A binder for this site on an Escherichia coli fimbrial protein faced a mixed chemical problem. The strands displayed aromatic rings and small nonpolar side chains among amides and an arginine, with an acidic loop alongside. Covering nonpolar surface generally helps binding, but polar groups that lose their water need new partners.

The target sequence was: AACPLLLGKIKVLASEFDANNFTLNKGTAENIGFAIFLDDGTLTRMRPGLKTPLKDNGSGQYFLNLNAQYARTSGNPVTKGSVESTVTIKISAD

The starting binder, a nanobody, was: QVQLVESGGGLVQAGGSLRLSCAASGSVFSRGVSGWYRQAPGKQRELVAAIGSSGSINYADSVKGRFTLSRDNAKNTVYLQMNSLKPEDTAVYYCNVFVLEDYWGQGTQVTVSS

Structure prediction before any mutation:
Amino acid sequence: AACPLLLGKIKVLASEFDANNFTLNKGTAENIGFAIFLDDGTLTRMRPGLKTPLKDNGSGQYFLNLNAQYARTSGNPVTKGSVESTVTIKISAD
Amino acid sequence: QVQLVESGGGLVQAGGSLRLSCAASGSVFSRGVSGWYRQAPGKQRELVAAIGSSGSINYADSVKGRFTLSRDNAKNTVYLQMNSLKPEDTAVYYCNVFVLEDYWGQGTQVTVSS
């Protein structure tokens, strides 16, 4: 029997991202946040409304692997301080 | 400022191979997400292969098994070995790295004749 590819629609809270789809920083540093990259065949950057195939671990469980990188969120210099963000993720099958 | 310079493009017959190189002006590939994109005329730029700072590598489905991405941090260089080339691989290939922001090379033309 075929094991269907699960196409997940990712719903993230737009209020947790800026207009360039970098996370907002809850820490004290300015002009910095995170770019969240999906670990798929395209290394797509996370954003509201993103659809992506989920990877099966071979046991019927599906995973979404993420890579977070610091991102400069404006043309202004990054200032000294802490960097902390929260990302709320809902995944639904189509 | 980071400068990226691609090389290794050219004309090749279908079934052939090319190796693309992307040299960076600074030590960026160990700290960021980098890789190769391509753009054929009239089409949107698409990801070909990417490597994260930890060394994890992802490929577009259309190139899996044929293309191999590698990184030499000592030389500040990433490579794309392209085997079993098809006419559909014809495009301008761009090197990219994201370290705080995106940096792009100028592109190198790859043309695969049938």

Residues are numbered sequentially along each chain, without an antibody numbering scheme. All structures and outcomes here were computed, so they are plausible predictions that no measurement has confirmed. Each round made replacements in the running best, which was initially the starting binder.

## Round 1: Leu100→Pro

Leu100→Pro, in CDR3, was strongly disfavored by the calculation. Leucine had rested against target Tyr70, Ala71 and Arg72, sharing a backbone hydrogen bond with Arg72, whereas the variant could not be placed reliably. Proline lacks a backbone NH and restricts the chain, which may have disrupted that pairing.

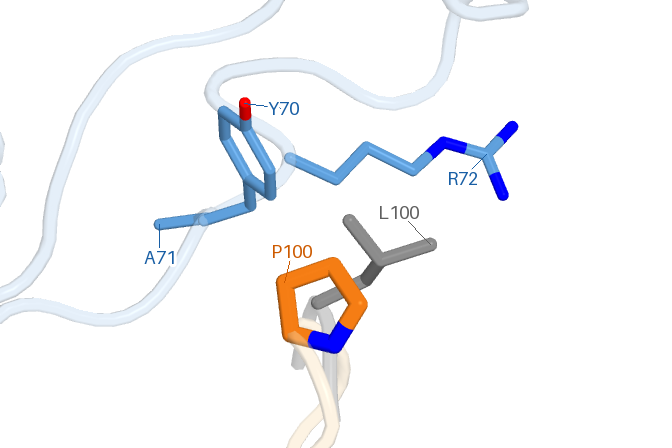
Leu100→Pro is overlaid on the earlier pose, with the old side chain gray, the new one orange, and target Tyr70, Ala71 and Arg72 blue. The close-ups each come from a single predicted structure, whose polar contacts are dashed; a bond that most other predictions lack is treated as absent in the text.

## Round 2: Val33→Thr and Leu100→Gly

Val33→Thr with Leu100→Gly came out behind in the prediction. Val33, in CDR1, had touched target Phe37, Leu43 and Gln69. Threonine added polarity there, while glycine removed a contacting side chain. No dependable binding arrangement emerged, and either replacement could have been responsible.

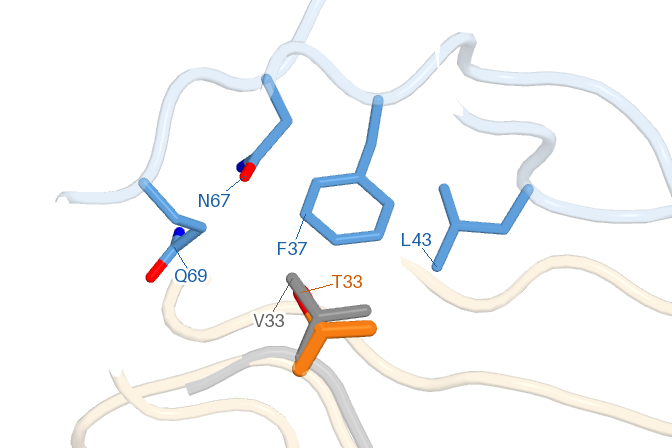
Val33→Thr is overlaid on the earlier pose beside target Phe37, Leu43, Asn67 and Gln69.

## Round 3: Tyr59→Glu and Phe98→Ile

Predicted affinity decreased sharply with Tyr59→Glu and Phe98→Ile, and the binder's placement became uncertain. Tyr59, in CDR2, had only grazed target Gly41, but Phe98, in CDR3, had covered target Phe22, Ala35, Phe37 and Ala71. Losing a broad ring from that hydrophobic patch was a plausible cause, though it was not tested alone.

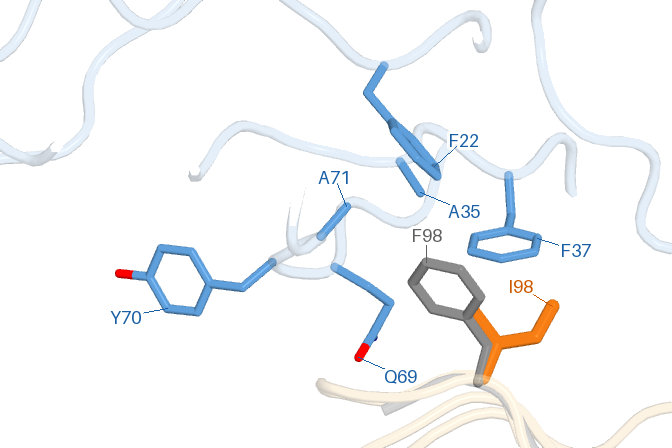
Phe98→Ile is overlaid on the earlier pose among target Phe22, Ala35, Phe37 and Ala71.

## Round 4: Ser34→Thr

Ser34→Thr, in CDR1, was favored by the calculation and joined the running best. Serine had made no consistent contact, and threonine merely brushed target Leu43. Elsewhere, binder Ser53 gained a hydrogen bond to target Asn67, and binder Phe98 reached target Gln69. The added methyl may therefore have acted indirectly, by settling the binding surface.

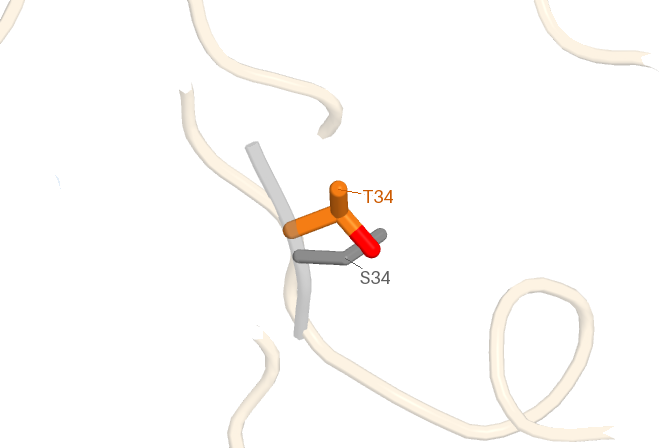
Ser34→Thr is shown with no target residue close enough to draw.

## Round 5: Arg31→Lys

Arg31→Lys, in CDR1, left predicted affinity essentially unchanged and was not kept. Both positively charged side chains only skimmed target Gln69, consistent with a conservative swap at the interface's edge.

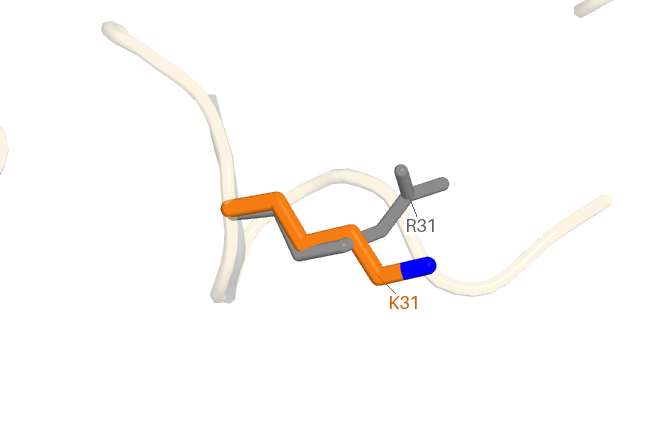
Arg31→Lys is shown with no target residue within drawing range.

## Round 6: Leu100→Asp

Leu100→Asp came out far behind in the prediction. Leucine had lain against target Tyr70 and Ala71, while the variant found no convincing fit. Despite the nearby positive charge of target Arg72, stripping water from a carboxylate probably cost too much here.

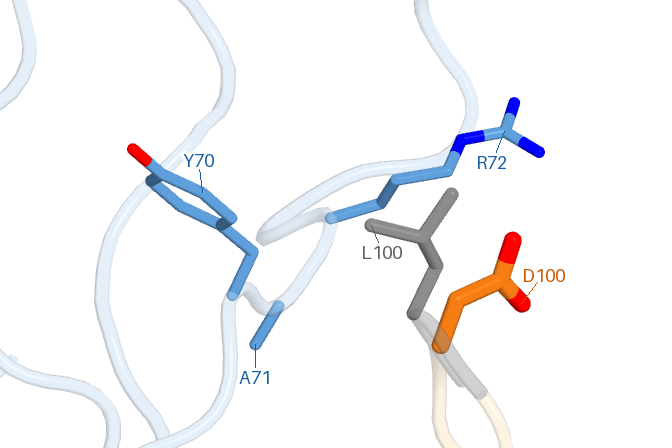
Leu100→Asp is shown beside target Tyr70, Ala71 and Arg72.

## Round 7: Thr34→Phe and Ser54→Gly

The calculation strongly disfavored Thr34→Phe with Ser54→Gly and gave no reliable placement. Thr34 had lightly touched target Leu43, as Ser54 in CDR2 had target Asp39. Such faint contacts did not explain the loss, though crowding by the ring or added flexibility from glycine might have contributed.

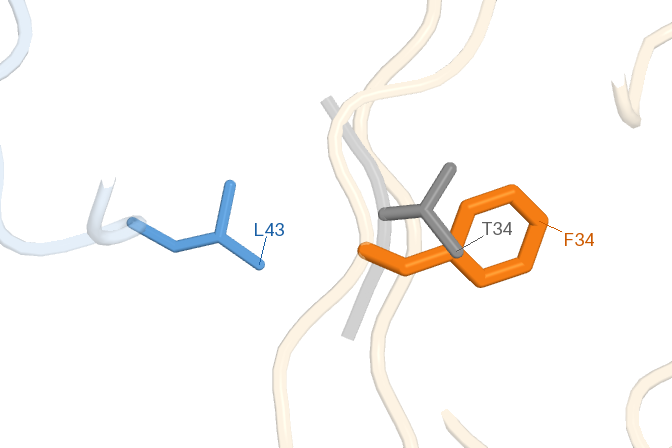
Thr34→Phe is shown near target Leu43.

## Round 8: Val33→Pro and Ser56→Asn

Predicted affinity increased greatly with Val33→Pro and Ser56→Asn, and both joined Thr34 in the running best. Proline kept valine's contacts with target Phe37 and Gln69 but not Leu43. Asn56, in CDR2, just reached target Asp39, where serine had lacked a steady partner. Binder Ser54 gained a hydrogen bond to that aspartate, while binder Ser53 lost its bond to target Asn67.

Proline may have stiffened CDR1 in a useful shape, and asparagine may have helped CDR2 meet the acidic loop. This round could not separate their effects.

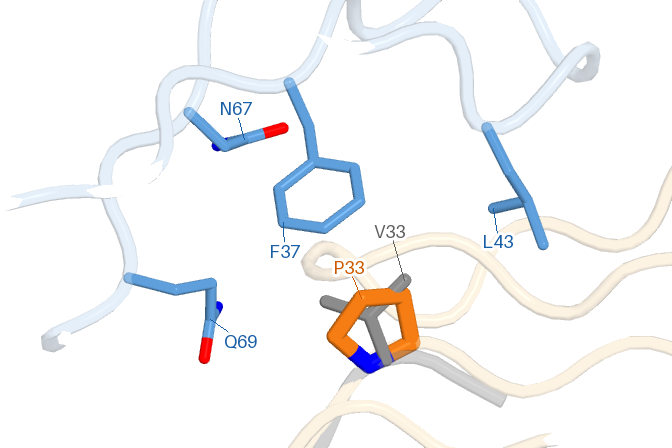
Val33→Pro is shown with target Phe37, Leu43, Asn67 and Gln69.

## Round 9: Thr34→Arg and Leu100→His

Thr34→Arg with Leu100→His fell far behind in the prediction. Arginine, like threonine, hardly met target Leu43. Histidine kept the backbone bond to target Arg72 but traded leucine's packing for hydrogen bonds with target Gln69 and Tyr70. Binder Pro33 and Ser53 both lost their hold on Gln69. The new bonds apparently did not offset the lost contacts or arginine's bulk.

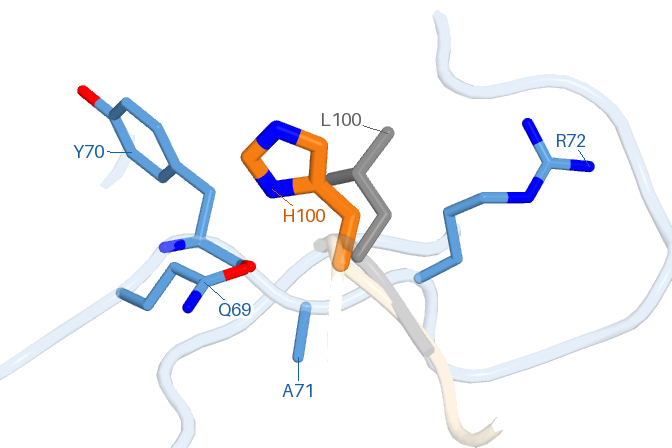
Leu100→His is shown with target Gln69, Tyr70, Ala71 and Arg72.

## Round 10: Leu100→Tyr

Leu100→Tyr came out about level in the prediction, so leucine stayed. Tyrosine leaned on target Tyr70 and Arg72 instead of Tyr70 and Ala71, and preserved the backbone bond. Its ring seemingly supplied comparable nonpolar surface.

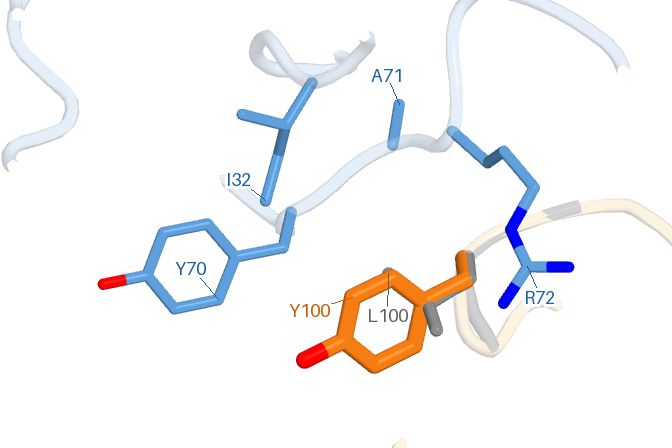
Leu100→Tyr is shown with target Ile32, Tyr70, Ala71 and Arg72.

## Round 11: Leu100→Asp

Leu100→Asp, now made in the newer running best, was again strongly disfavored by the calculation. Leucine's packing and backbone bond gave way to an uncertain placement, suggesting that gains elsewhere could not compensate for a carboxylate here.

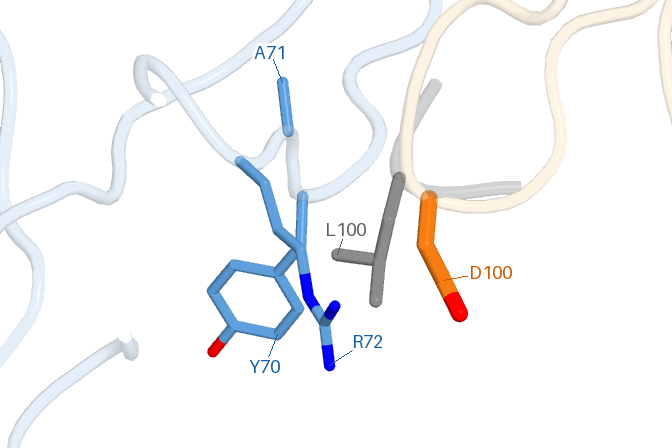
Leu100→Asp is shown near target Tyr70, Ala71 and Arg72.

## Round 12: Ala50→Leu and Asn56→Ser

Predicted affinity decreased steeply with Ala50→Leu and the reversion Asn56→Ser, both in CDR2. Alanine had contacted target Leu43. Leucine reached target Thr42 as well, but binder Leu47 lost contact with Leu43 while binder Pro33 gained it. Ser56 gave up the light touch on target Asp39. Crowding, the reversion or both could have explained the drop.

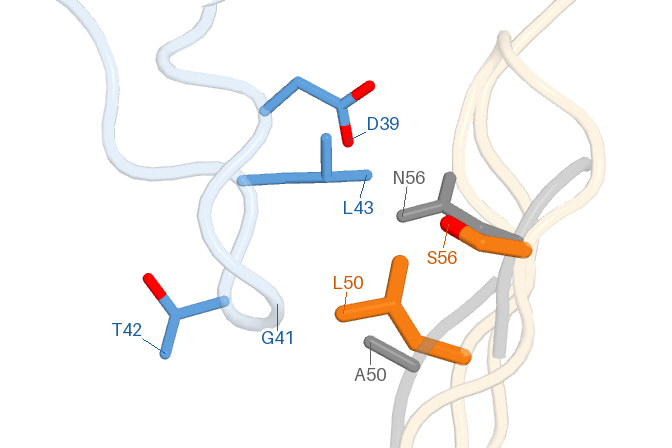
Ala50→Leu and Asn56→Ser are shown with target Asp39, Gly41, Thr42 and Leu43.

## Round 13: Leu100→Val

Leu100→Val was disfavored by the calculation. Valine kept the backbone bond and rested on target Arg72, but lost target Tyr70 and Ala71. Although hydrophobic, it was probably too short, or branched too near the backbone, to fill leucine's place.

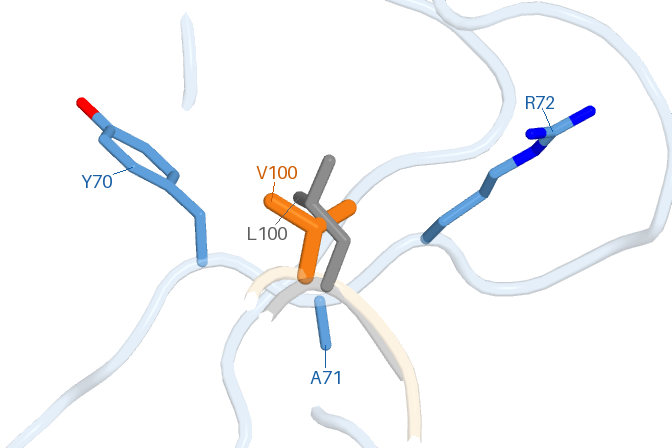
Leu100→Val is shown beside target Tyr70, Ala71 and Arg72.

## Round 14: Arg31→Phe and Asn56→Asp

Arg31→Phe with Asn56→Asp came out far behind in the prediction. Position 31 still only grazed target Gln69, while position 56 lost touch with target Asp39. The binder shifted, and its Ser53 no longer lay against target Asn67. Repulsion between the aspartates was plausible, but the phenylalanine could also have mattered.

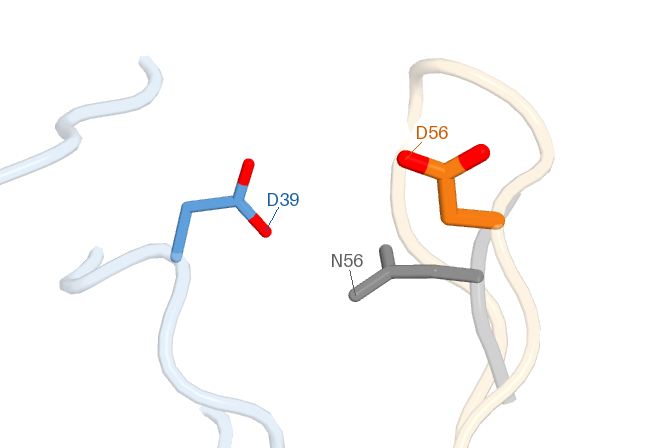
Asn56→Asp is shown with target Asp39.

## Round 15: Ala50→Asn

Ala50→Asn caused a large decrease in predicted affinity. Asparagine kept contact with target Leu43 and added a hydrogen bond to the backbone of target Gly41. However, binder Pro33 took over from binder Leu47 against Leu43, binder Ser53 swapped packing for a hydrogen bond at target Asn67, and binder Ser54 lost its bond to target Asp39. The larger side chain seemed to unsettle its neighbors.

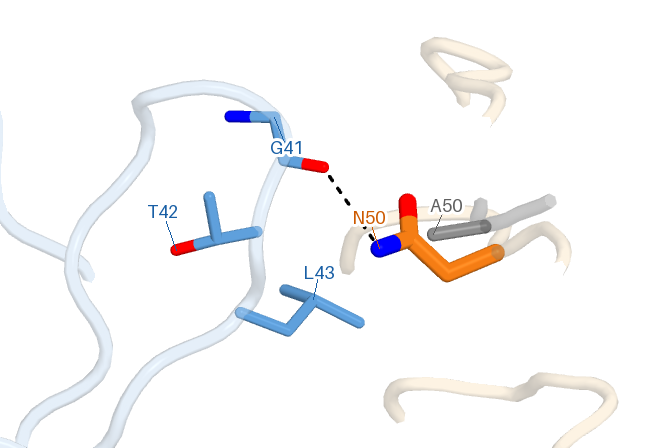
Ala50→Asn is shown with target Gly41, Thr42 and Leu43.

## Round 16: Leu100→Met

Leu100→Met made little difference to predicted affinity and was not carried forward. Methionine retained target Tyr70 and the backbone bond, exchanging packing against target Ala71 for Arg72. Its long, flexible, nonpolar chain appeared to be an adequate substitute.

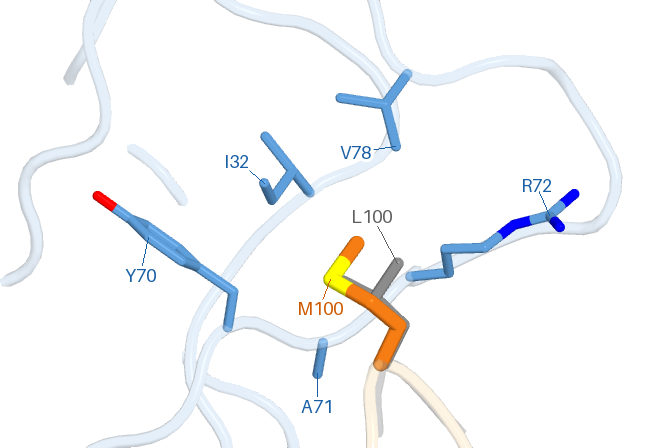
Leu100→Met is shown with target Ile32, Tyr70, Ala71, Arg72 and Val78.

## Round 17: Ser53→Asp

Ser53→Asp, in CDR2, was heavily disfavored by the calculation. Serine had touched target Asn67 and hydrogen-bonded to target Gln69. Aspartate kept both interactions and added a hydrogen bond to Asn67 and a backbone one to target Asp39, so the contacts alone did not explain the result. Dehydrating a negative charge near Asp39 may have outweighed them.

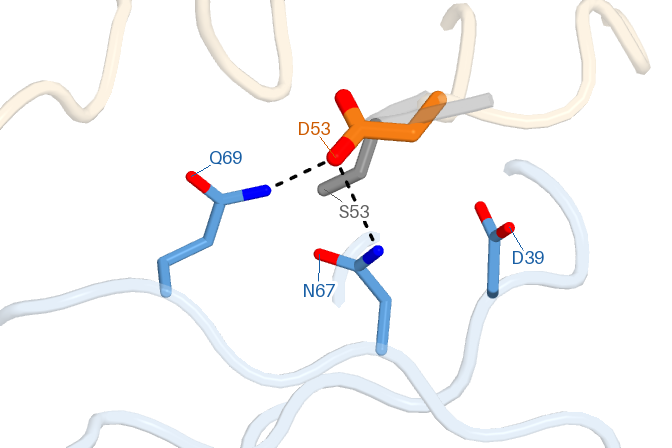
Ser53→Asp is shown with target Asp39, Asn67 and Gln69.

## Round 18: Thr34→Ile and Leu100→Ile

Thr34→Ile with Leu100→Ile landed far behind in the prediction. Position 34 lost its hydroxyl and remained marginal to target Leu43. Ile100, like valine, held target Arg72 but lost target Tyr70 and Ala71. This again hinted at a cost of branching near the backbone, although Ile34 may have shared the blame.

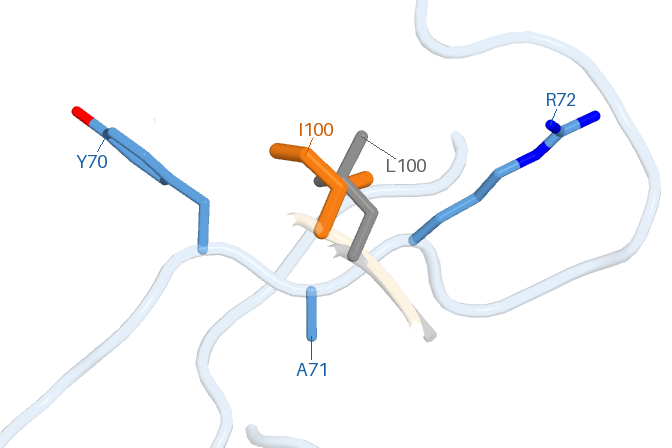
Leu100→Ile is shown beside target Tyr70, Ala71 and Arg72.

## What the predictions favor

The overall best design came from round 8: QVQLVESGGGLVQAGGSLRLSCAASGSVFSRGPTGWYRQAPGKQRELVAAIGSSGNINYADSVKGRFTLSRDNAKNTVYLQMNSLKPEDTAVYYCNVFVLEDYWGQGTQVTVSS

It carried Val33→Pro, Ser34→Thr and Ser56→Asn and came out far ahead of the start in the prediction, with moderate confidence in its modelled interface.

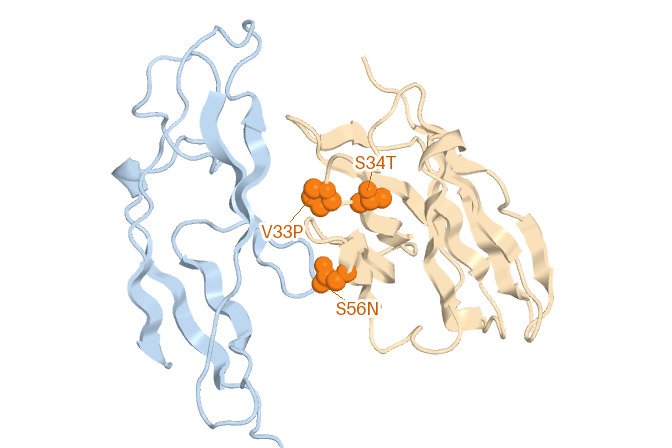
The final complex is shown with the target pale blue, the binder pale orange and the side chains that differ from the start as orange spheres.

The predictions favored a nonpolar center, with binder Phe98 over target Phe22, Ala35, Phe37 and Ala71, and binder Pro33 against target Phe37 and Gln69. Binder position 100 did best with leucine, methionine or tyrosine, each of which lay against target Tyr70 while pairing backbones with target Arg72. Beside target Leu43, the preferred binder arrangement was a small Ala50 with framework Leu47, and threonine at 34.

Around that center, the predictions favored neutral polar binder residues: Ser53 at target Asn67 and Gln69, Ser54 and Asn56 near target Asp39, and Asn58 against target Gly41.

They argued against aspartate at binder positions 53 and 100, proline or valine at 100, and asparagine at 50. Aspartate at 56, leucine at 50, larger residues at 34 and loss of the ring at 98 were also suspect, though tested only in pairs. Extra hydrogen bonds brought no predicted gain when they came with disturbed packing or a poorly placed charge.